# Editing a minibinder against an actinomycete polyketide cyclase

The target is a polyketide cyclase from Actinomycetes.

Target sequence: MTEPIYVETHVRAPLDRVWELTQDTELHPRWDARFSRITPVEELAGGGYRFRYELRLPLHTLAGTGTSLGERHRPDGTRTSALRFTTPDRLSPLGPGRGYWRYVPTADGVTFVTGYDYAPGWGSVLDRLVLRHVVGWLTAWSFDRLRIWAETGTEPERWPLASVLAVWRPDRPRASRCRRAPGARRRPRTDPAPSVMDDAPATLDQLEAP

Starting binder: MRELTDEDRARLTRALKEAFATFLRGEPIRSFFQIMNAVHEIADGDPELELILTGSAFIRFFQYLDGDPDEVLEELSR

The two are predicted to dock like this:
Amino acid sequence: MTEPIYVETHVRAPLDRVWELTQDTELHPRWDARFSRITPVEELAGGGYRFRYELRLPLHTLAGTGTSLGERHRPDGTRTSALRFTTPDRLSPLGPGRGYWRYVPTADGVTFVTGYDYAPGWGSVLDRLVLRHVVGWLTAWSFDRLRIWAETGTEPERWPLASVLAVWRPDRPRASRCRRAPGARRRPRTDPAPSVMDDAPATLDQLEAP
Amino acid sequence: MRELTDEDRARLTRALKEAFATFLRGEPIRSFFQIMNAVHEIADGDPELELILTGSAFIRFFQYLDGDPDEVLEELSR
């Protein structure tokens, strides 16, 4: 049994700016260490779209296909974007999966949240004990790099992944600045009309199956 | 693959703390081998366990690297 990945960070920047940095396929790979390139492929009926994603590794480029499932914009300003993804790459440690991003307006910015899950491509034991933690860490580290970009203007290329070794640089991205689980100290959310994407726990079983 | 005992987990945790202190003293190669020596001893020739312990150990080590070094050093010195 594996648990979905959850990452949350607070960004002191306008929601529209965070939306731009995260939804623009040219800007997204710049901060998100999980992707080297994202290429829109086609628009789908109903407002969704299909895209190709790539991650360049030293000896192999992982590639797959994602589908935007849609967006929800609430009267309180909360936005949610959801997607699913799959890959024919048999070397991929990540099989088919799905996830969401949520943008919750706050008094001084936006709380940016992701929840997502995937089928283990290399088996459930290695995934549970190693790979899911690596992917969760990369997501959180990438979110902190995004926060730095949005808050200070410092571009993500200033902080390559190797900067994790620069332990005495207090301004470097740190995955530990992000929350990895919804906290007990959080105020109960305002509870508008529920949907599969709004307050889904870390599981995404209620989204369309692949 | 055999299951880890509480002694195995404690041994790995102790090695990780020691390796992080070694890294902060400017000896990253020695730090790396402190981790790998503990993994090799616990895995005892089991290649599947070796792979999992190596991955788990370095994930935890990177969590130390990700933290505030002054706070991590305080925790390790207790």
């Amino acid at each position: 049994m594996t648990e979905p990945i959850y990452v949350e960070t607070h960004v002191r920047a306008p929601l529209d700016r965070v939306w731009e940095l995260t939804q623009d396929t040219e800007l997204h790979p710049r901060w998100d260490a999980r992707f080297s390139r994202i290429t829109p492929v086609e628009e789908l009926a109903g407002g969704g779209y299909r895209f190709r994603y790539e991650l360049r590794l030293p000896l192999h480029t992982l590639a797959g296909t994602g589908t935007s499932l849609g967006e929800r914009h609430r009267p309180d300003g909360t936005r949610t974007s959801a997607l699913r993804f799959t890959t024919p790459d048999r070397l991929s440690p990540l099989g088919p999966g799905r996830g969401y991003w949520r943008y919750v307006p706050t008094a001084d910015g936006v709380t940016f949240v992701t929840g997502y899950d995937y089928a283990p491509g290399w088996g459930s034991v290695l995934d549970r004990l190693v790979l899911r933690h690596v992917v969760g860490w990369l997501t959180a580290w990438s979110f902190d790099r995004l926060r730095i970009w949005a808050e200070t203007g410092t571009e993500p290329e200033r902080w390559p992944l190797a900067s994790v070794l620069a332990v005495w640089r207090p301004d470097r991205p740190r995955a530990s600045r992000c929350r990895r689980a919804p906290g007990a100290r959080r105020r109960p959310r305002t509870d508008p009309a529920p949907s599969v994407m709004d307050d889904a726990p870390a599981t995404l079983d209620q989204l369309e199956a692949p | 693959m055999r299951e880890l005992t509480d002694e195995d987990r404690a041994r790995l945790t102790r090695a990780l703390k020691e390796a992080f202190a070694t890294f902060l003293r400017g000896e990253p190669i020695r730090s790396f081998f402190q981790i790998m020596n503990a993994v090799h001893e616990i895995a005892d020739g089991d290649p599947e366990l070796e792979l999992i312990l190596t991955g788990s150990a370095f994930i935890r080590f990177f969590q130390y690297l990700d933290g505030d070094p002054d706070e991590v050093l305080e925790e390790l010195s207790r």

None of these binders was made or assayed, so every structure and outcome is a prediction.

## L51→D

L51→D ranked worse than the starting design, which remained the parent. L51, in the binder's third helix, had rested against target L126; with aspartate, the complex could not be modelled reliably. A short, charged side chain is probably a poor partner for that leucine.

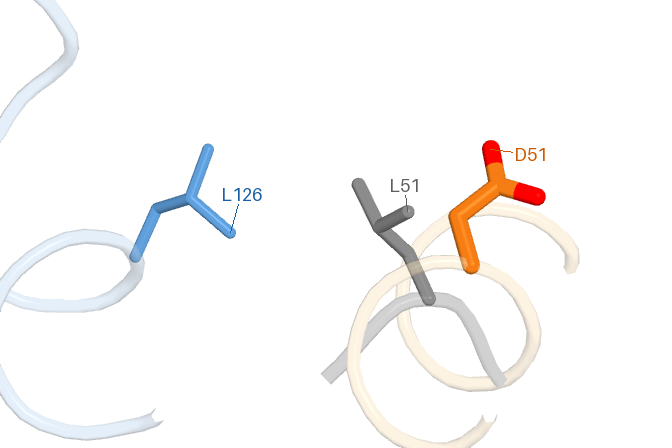
L51→D beside target L126, with the old side chain in gray, the new one in orange and the target in blue. Each close-up shows one of several predicted models, with close polar atoms joined by dashes; the text counts only contacts that most of the models share.

## A21→V + I59→L

A21→V + I59→L gave a predicted gain and became the parent. Binder position 21, in helix 1, had no consistent target contact with either residue. In helix 3, I59 had met target V130, H133 and V134, while leucine kept only the last two. These contacts do not explain the gain, and neither edit can be credited alone.

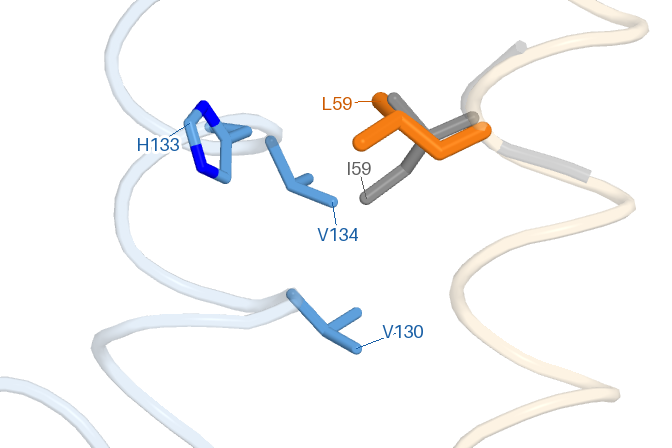
I59→L with target V130, H133 and V134.

## I52→A

I52→A was predicted to destabilize the complex severely and was dropped. The isoleucine, in binder helix 3, had lain against target L126 and L129, and the alanine variant had no dependable binding mode. A methyl group is likely too small to cover both leucines.

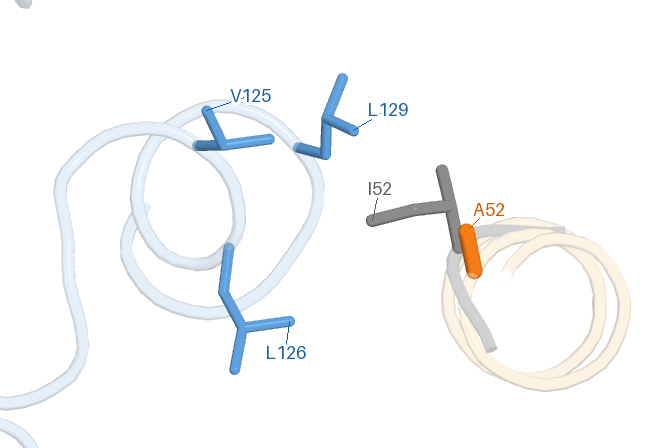
I52→A with target V125, L126 and L129.

## S56→Q

S56→Q ranked better and was carried forward. Serine and glutamine at this helix 3 position both only grazed target L129 and V130. Glutamine offers longer reach and an amide for hydrogen bonding, but no new contact accounted for the improvement.

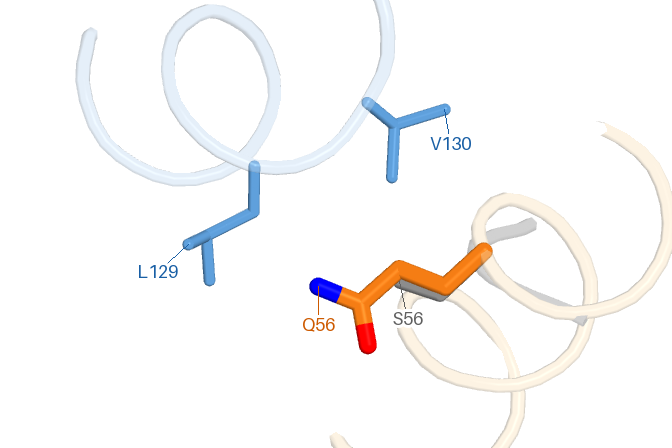
S56→Q with target L129 and V130.

## L59→Q + L65→Q

L59→Q + L65→Q brought a large predicted loss, so the parent stayed. In the parent's model, L59 now touched target V130 as well as H133 and V134. L65, late in the same helix, met target V167 and made a backbone hydrogen bond to R172. The variant could not be placed with confidence. Polar amides plausibly suit these valine-rich patches poorly, though either edit could have been responsible.

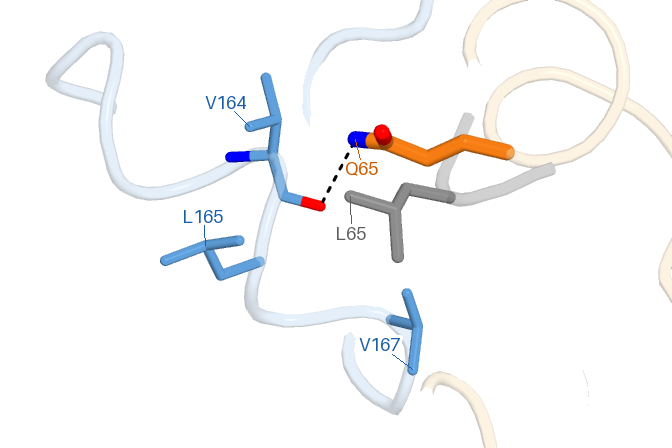
L65→Q with target V164, L165 and V167.

## I52→E + L59→I

I52→E + L59→I ranked far worse and was set aside. The parent's contacts with target L126 and L129 (from I52) and V130, H133 and V134 (from L59) gave way to an uncertain model. Since isoleucine had already fitted position 59 in the starting design, the likelier culprit was a charge placed against two leucines.

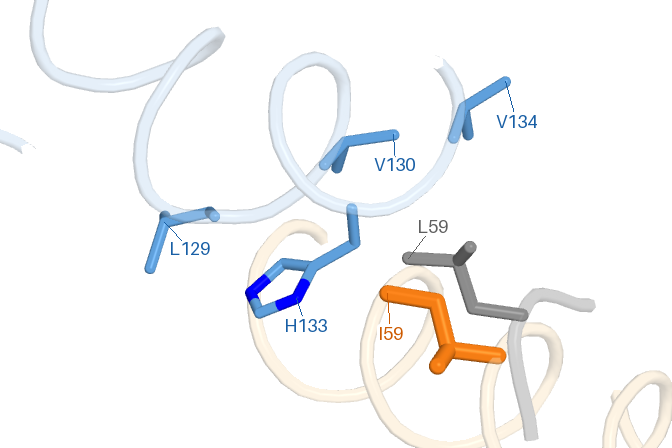
L59→I with target L129, V130, H133 and V134.

## I52→L + D68→N

With I52→L + D68→N, the predicted loss was large, and neither edit was kept. Leucine still met target L126 and L129, and binder loop residue 68 brushed target R174 before and after. The contacts leave the loss unexplained. Isoleucine's branching may matter, or the negative charge near the arginine, or both.

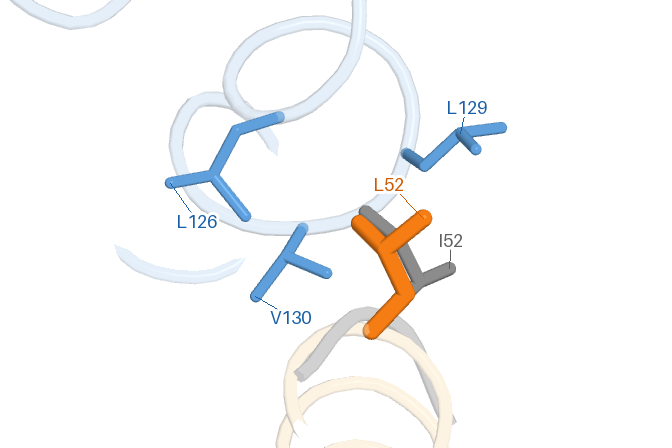
I52→L with target L126, L129 and V130.

## Q56→S + L59→I

Q56→S + L59→I ranked well below the parent, which was retained. This candidate was the starting design with only A21→V left. Position 56 still skimmed target L129 and V130, and position 59 still met V130, H133 and V134, so the contacts offered no explanation. The loss was consistent with the earlier benefit of glutamine at 56, but did not isolate it.

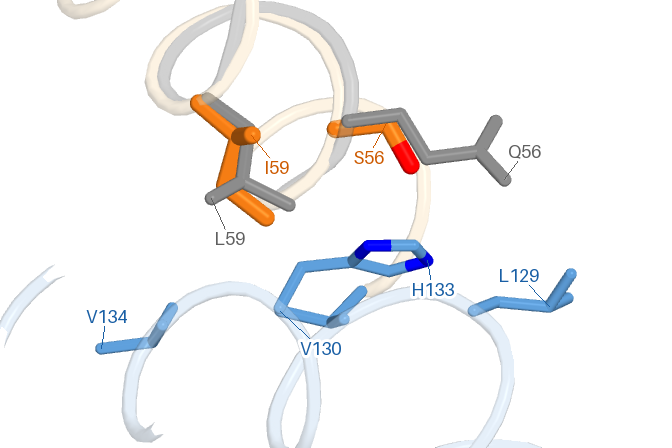
Q56→S + L59→I with target L129, V130, H133 and V134.

## M1→F + L24→A

M1→F + L24→A was predicted to destabilize the complex and went no further. The binder's first residue traded a glancing contact with target L129 for a firmer one with V125. In helix 1, L24 had leaned on target W168, which alanine hardly reached. Uncovering the tryptophan may have cost more than the new contact returned.

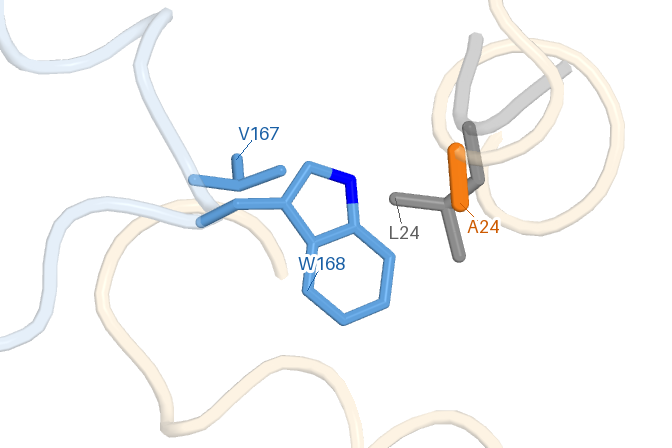
L24→A with target V167 and W168.

## L59→D

L59→D alone caused a large predicted loss and was discarded. Leucine had covered target V130, H133 and V134; with aspartate, no trustworthy arrangement emerged. Burying a carboxylate against two valines is probably too costly, even with a histidine nearby.

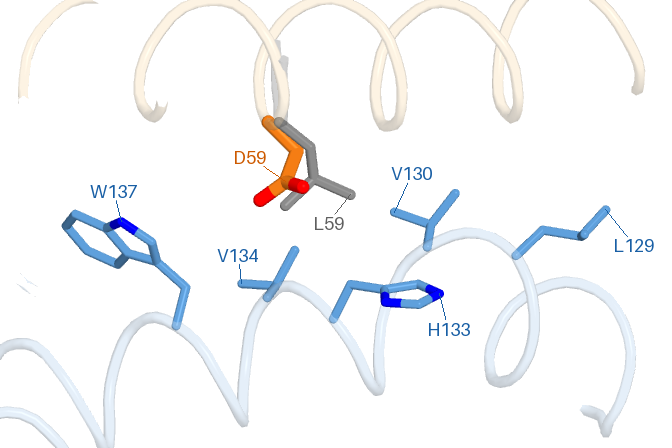
L59→D, with the variant laid onto the parent's pose, beside target L129, V130, H133, V134 and W137.

## M1→Y + L65→V

M1→Y + L65→V ranked worse, leaving the parent unchanged. Tyrosine, like phenylalanine, settled against target V125 where methionine had grazed L129. V65 kept the V167 contact and the backbone bond to R172 while adding target V164 and L165, and binder F62 also reached L165. The extra contacts do not explain a loss. Valine's weaker preference for helices could have contributed, as could the aromatic first residue.

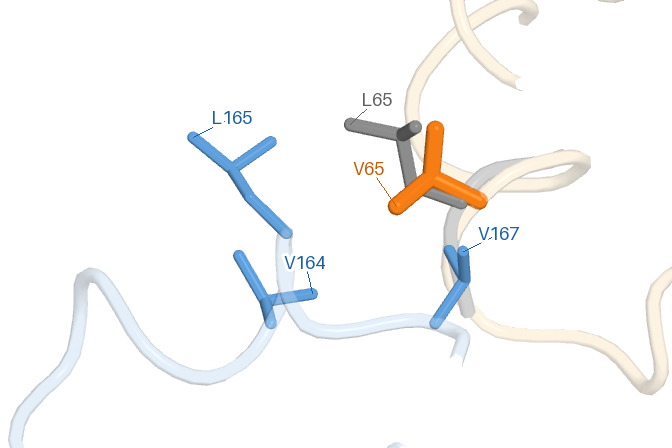
L65→V with target V164, L165 and V167.

## F23→M + D66→S

F23→M + D66→S ranked far worse and was not kept. F23, in binder helix 1, had sat against target L165 and V167. D66, at the end of helix 3, had made backbone hydrogen bonds to target R172 and R174, nestled against R174 and A175, and bonded to the backbone of A175 and S176 as well as to S176 itself. The variant's placement was unreliable. Serine probably cannot reproduce that network, although losing the ring at 23 may also have mattered.

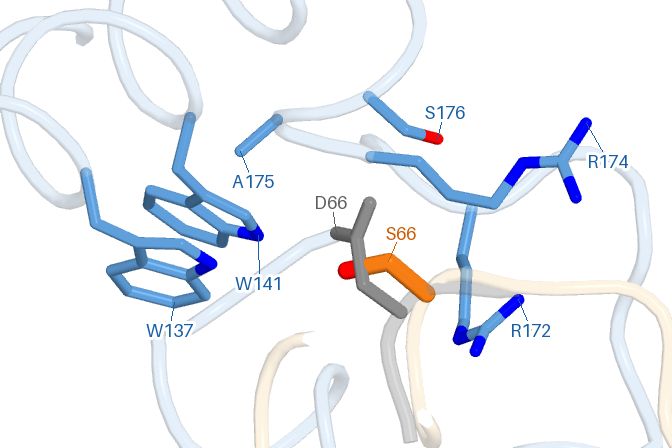
D66→S with target W137, W141, R172, R174, A175 and S176.

## Q56→L + G67→D

Q56→L + G67→D was predicted to destabilize the complex strongly, and the parent stood. Leucine made firmer contact with target V130. However, the backbone hydrogen bond from binder loop residue G67 to target R172 disappeared, and aspartate only brushed R172, R174 and S176. Also lost were the binder-to-target contacts F23–V167 and L24–W168 and the D66–R172 backbone bond. Glycine may permit a turn that holds this region in place, but the edits were not separated.

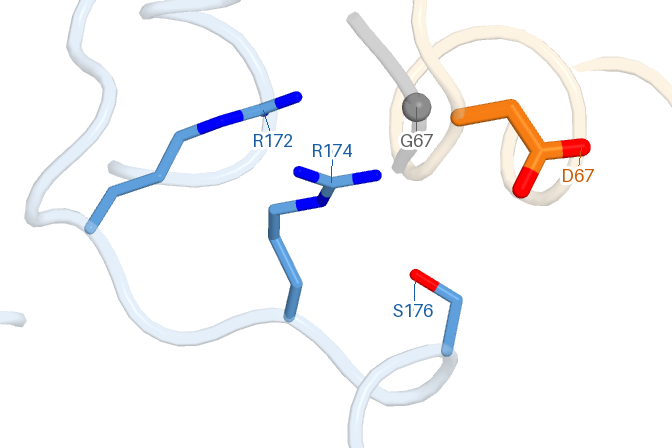
G67→D with target R172, R174 and S176.

## L59→I + Q63→D

L59→I + Q63→D was predicted to stabilize the complex and became the parent. Isoleucine met the same target residues as leucine: V130, H133 and V134. Further along helix 3, Q63 had lacked a consistent partner, while aspartate lightly touched target W137. In this model, binder Q56 also hydrogen-bonded to the backbone of target L129. A subtle change in seating is possible, but the gain cannot be assigned to either edit.

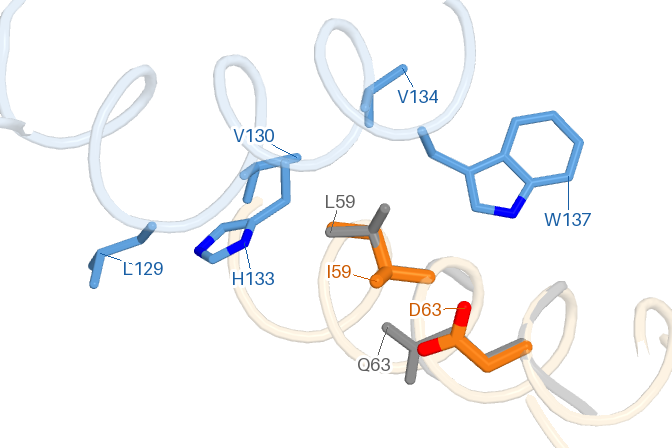
L59→I + Q63→D with target L129, V130, H133, V134 and W137.

## F23→H + Q56→K

F23→H + Q56→K produced a large predicted loss and was rejected. Histidine kept the contacts with target L165 and V167 and added a hydrogen bond to the L165 backbone. Lysine lay against target L129 without glutamine's backbone bond, and binder D66 lost its backbone bond to target R172. Those losses, or a more polar ring on a nonpolar patch, may have outweighed the new bond.

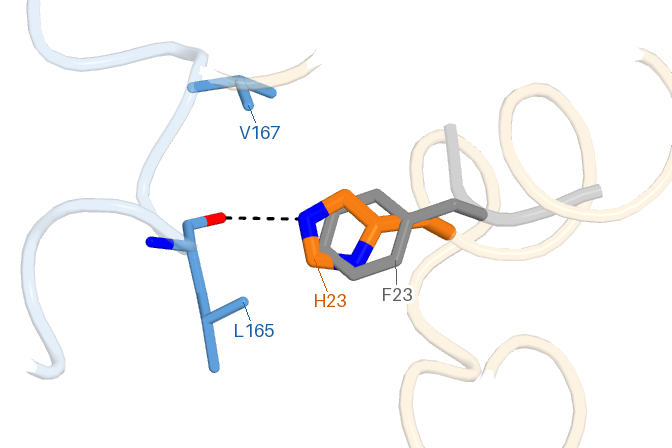
F23→H with target L165 and V167.

## The best design and what the predictions favor

The best design carried A21→V + S56→Q + Q63→D, with position 59 back at isoleucine. It ranked far better than the start, and its interface was modelled with confidence.

Final binder: MRELTDEDRARLTRALKEAFVTFLRGEPIRSFFQIMNAVHEIADGDPELELILTGQAFIRFFDYLDGDPDEVLEELSR

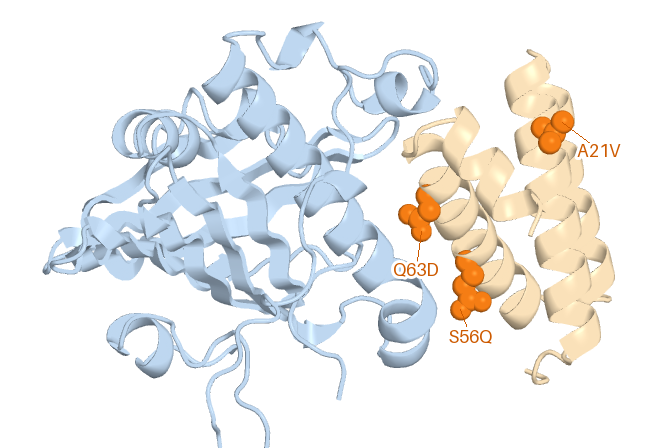
The final complex, with the target in pale blue, the binder in pale orange and side chains that differ from the start as orange spheres.

Along the target's L126–V134 stretch, the predictions favor sizeable aliphatic binder residues: L51 against L126, I52 against L126 and L129, and isoleucine or leucine at 59 against V130, H133 and V134. Glutamine is preferred at 56, where it can bond to the L129 backbone.

Around target V164–W168, they favor keeping the binder's nonpolar F23, L24, F62, L65 and P69, although F62 and P69 were never varied. Target R172–S176 calls for hydrogen bonds, supplied by binder D66 and the backbones of L65 and G67.

The clearest things to avoid are aspartate at binder positions 51 and 59 and a very small side chain at 52. Shrinking L24 or replacing F23, L65, D66 or G67 also looks risky, though that evidence comes only from paired edits.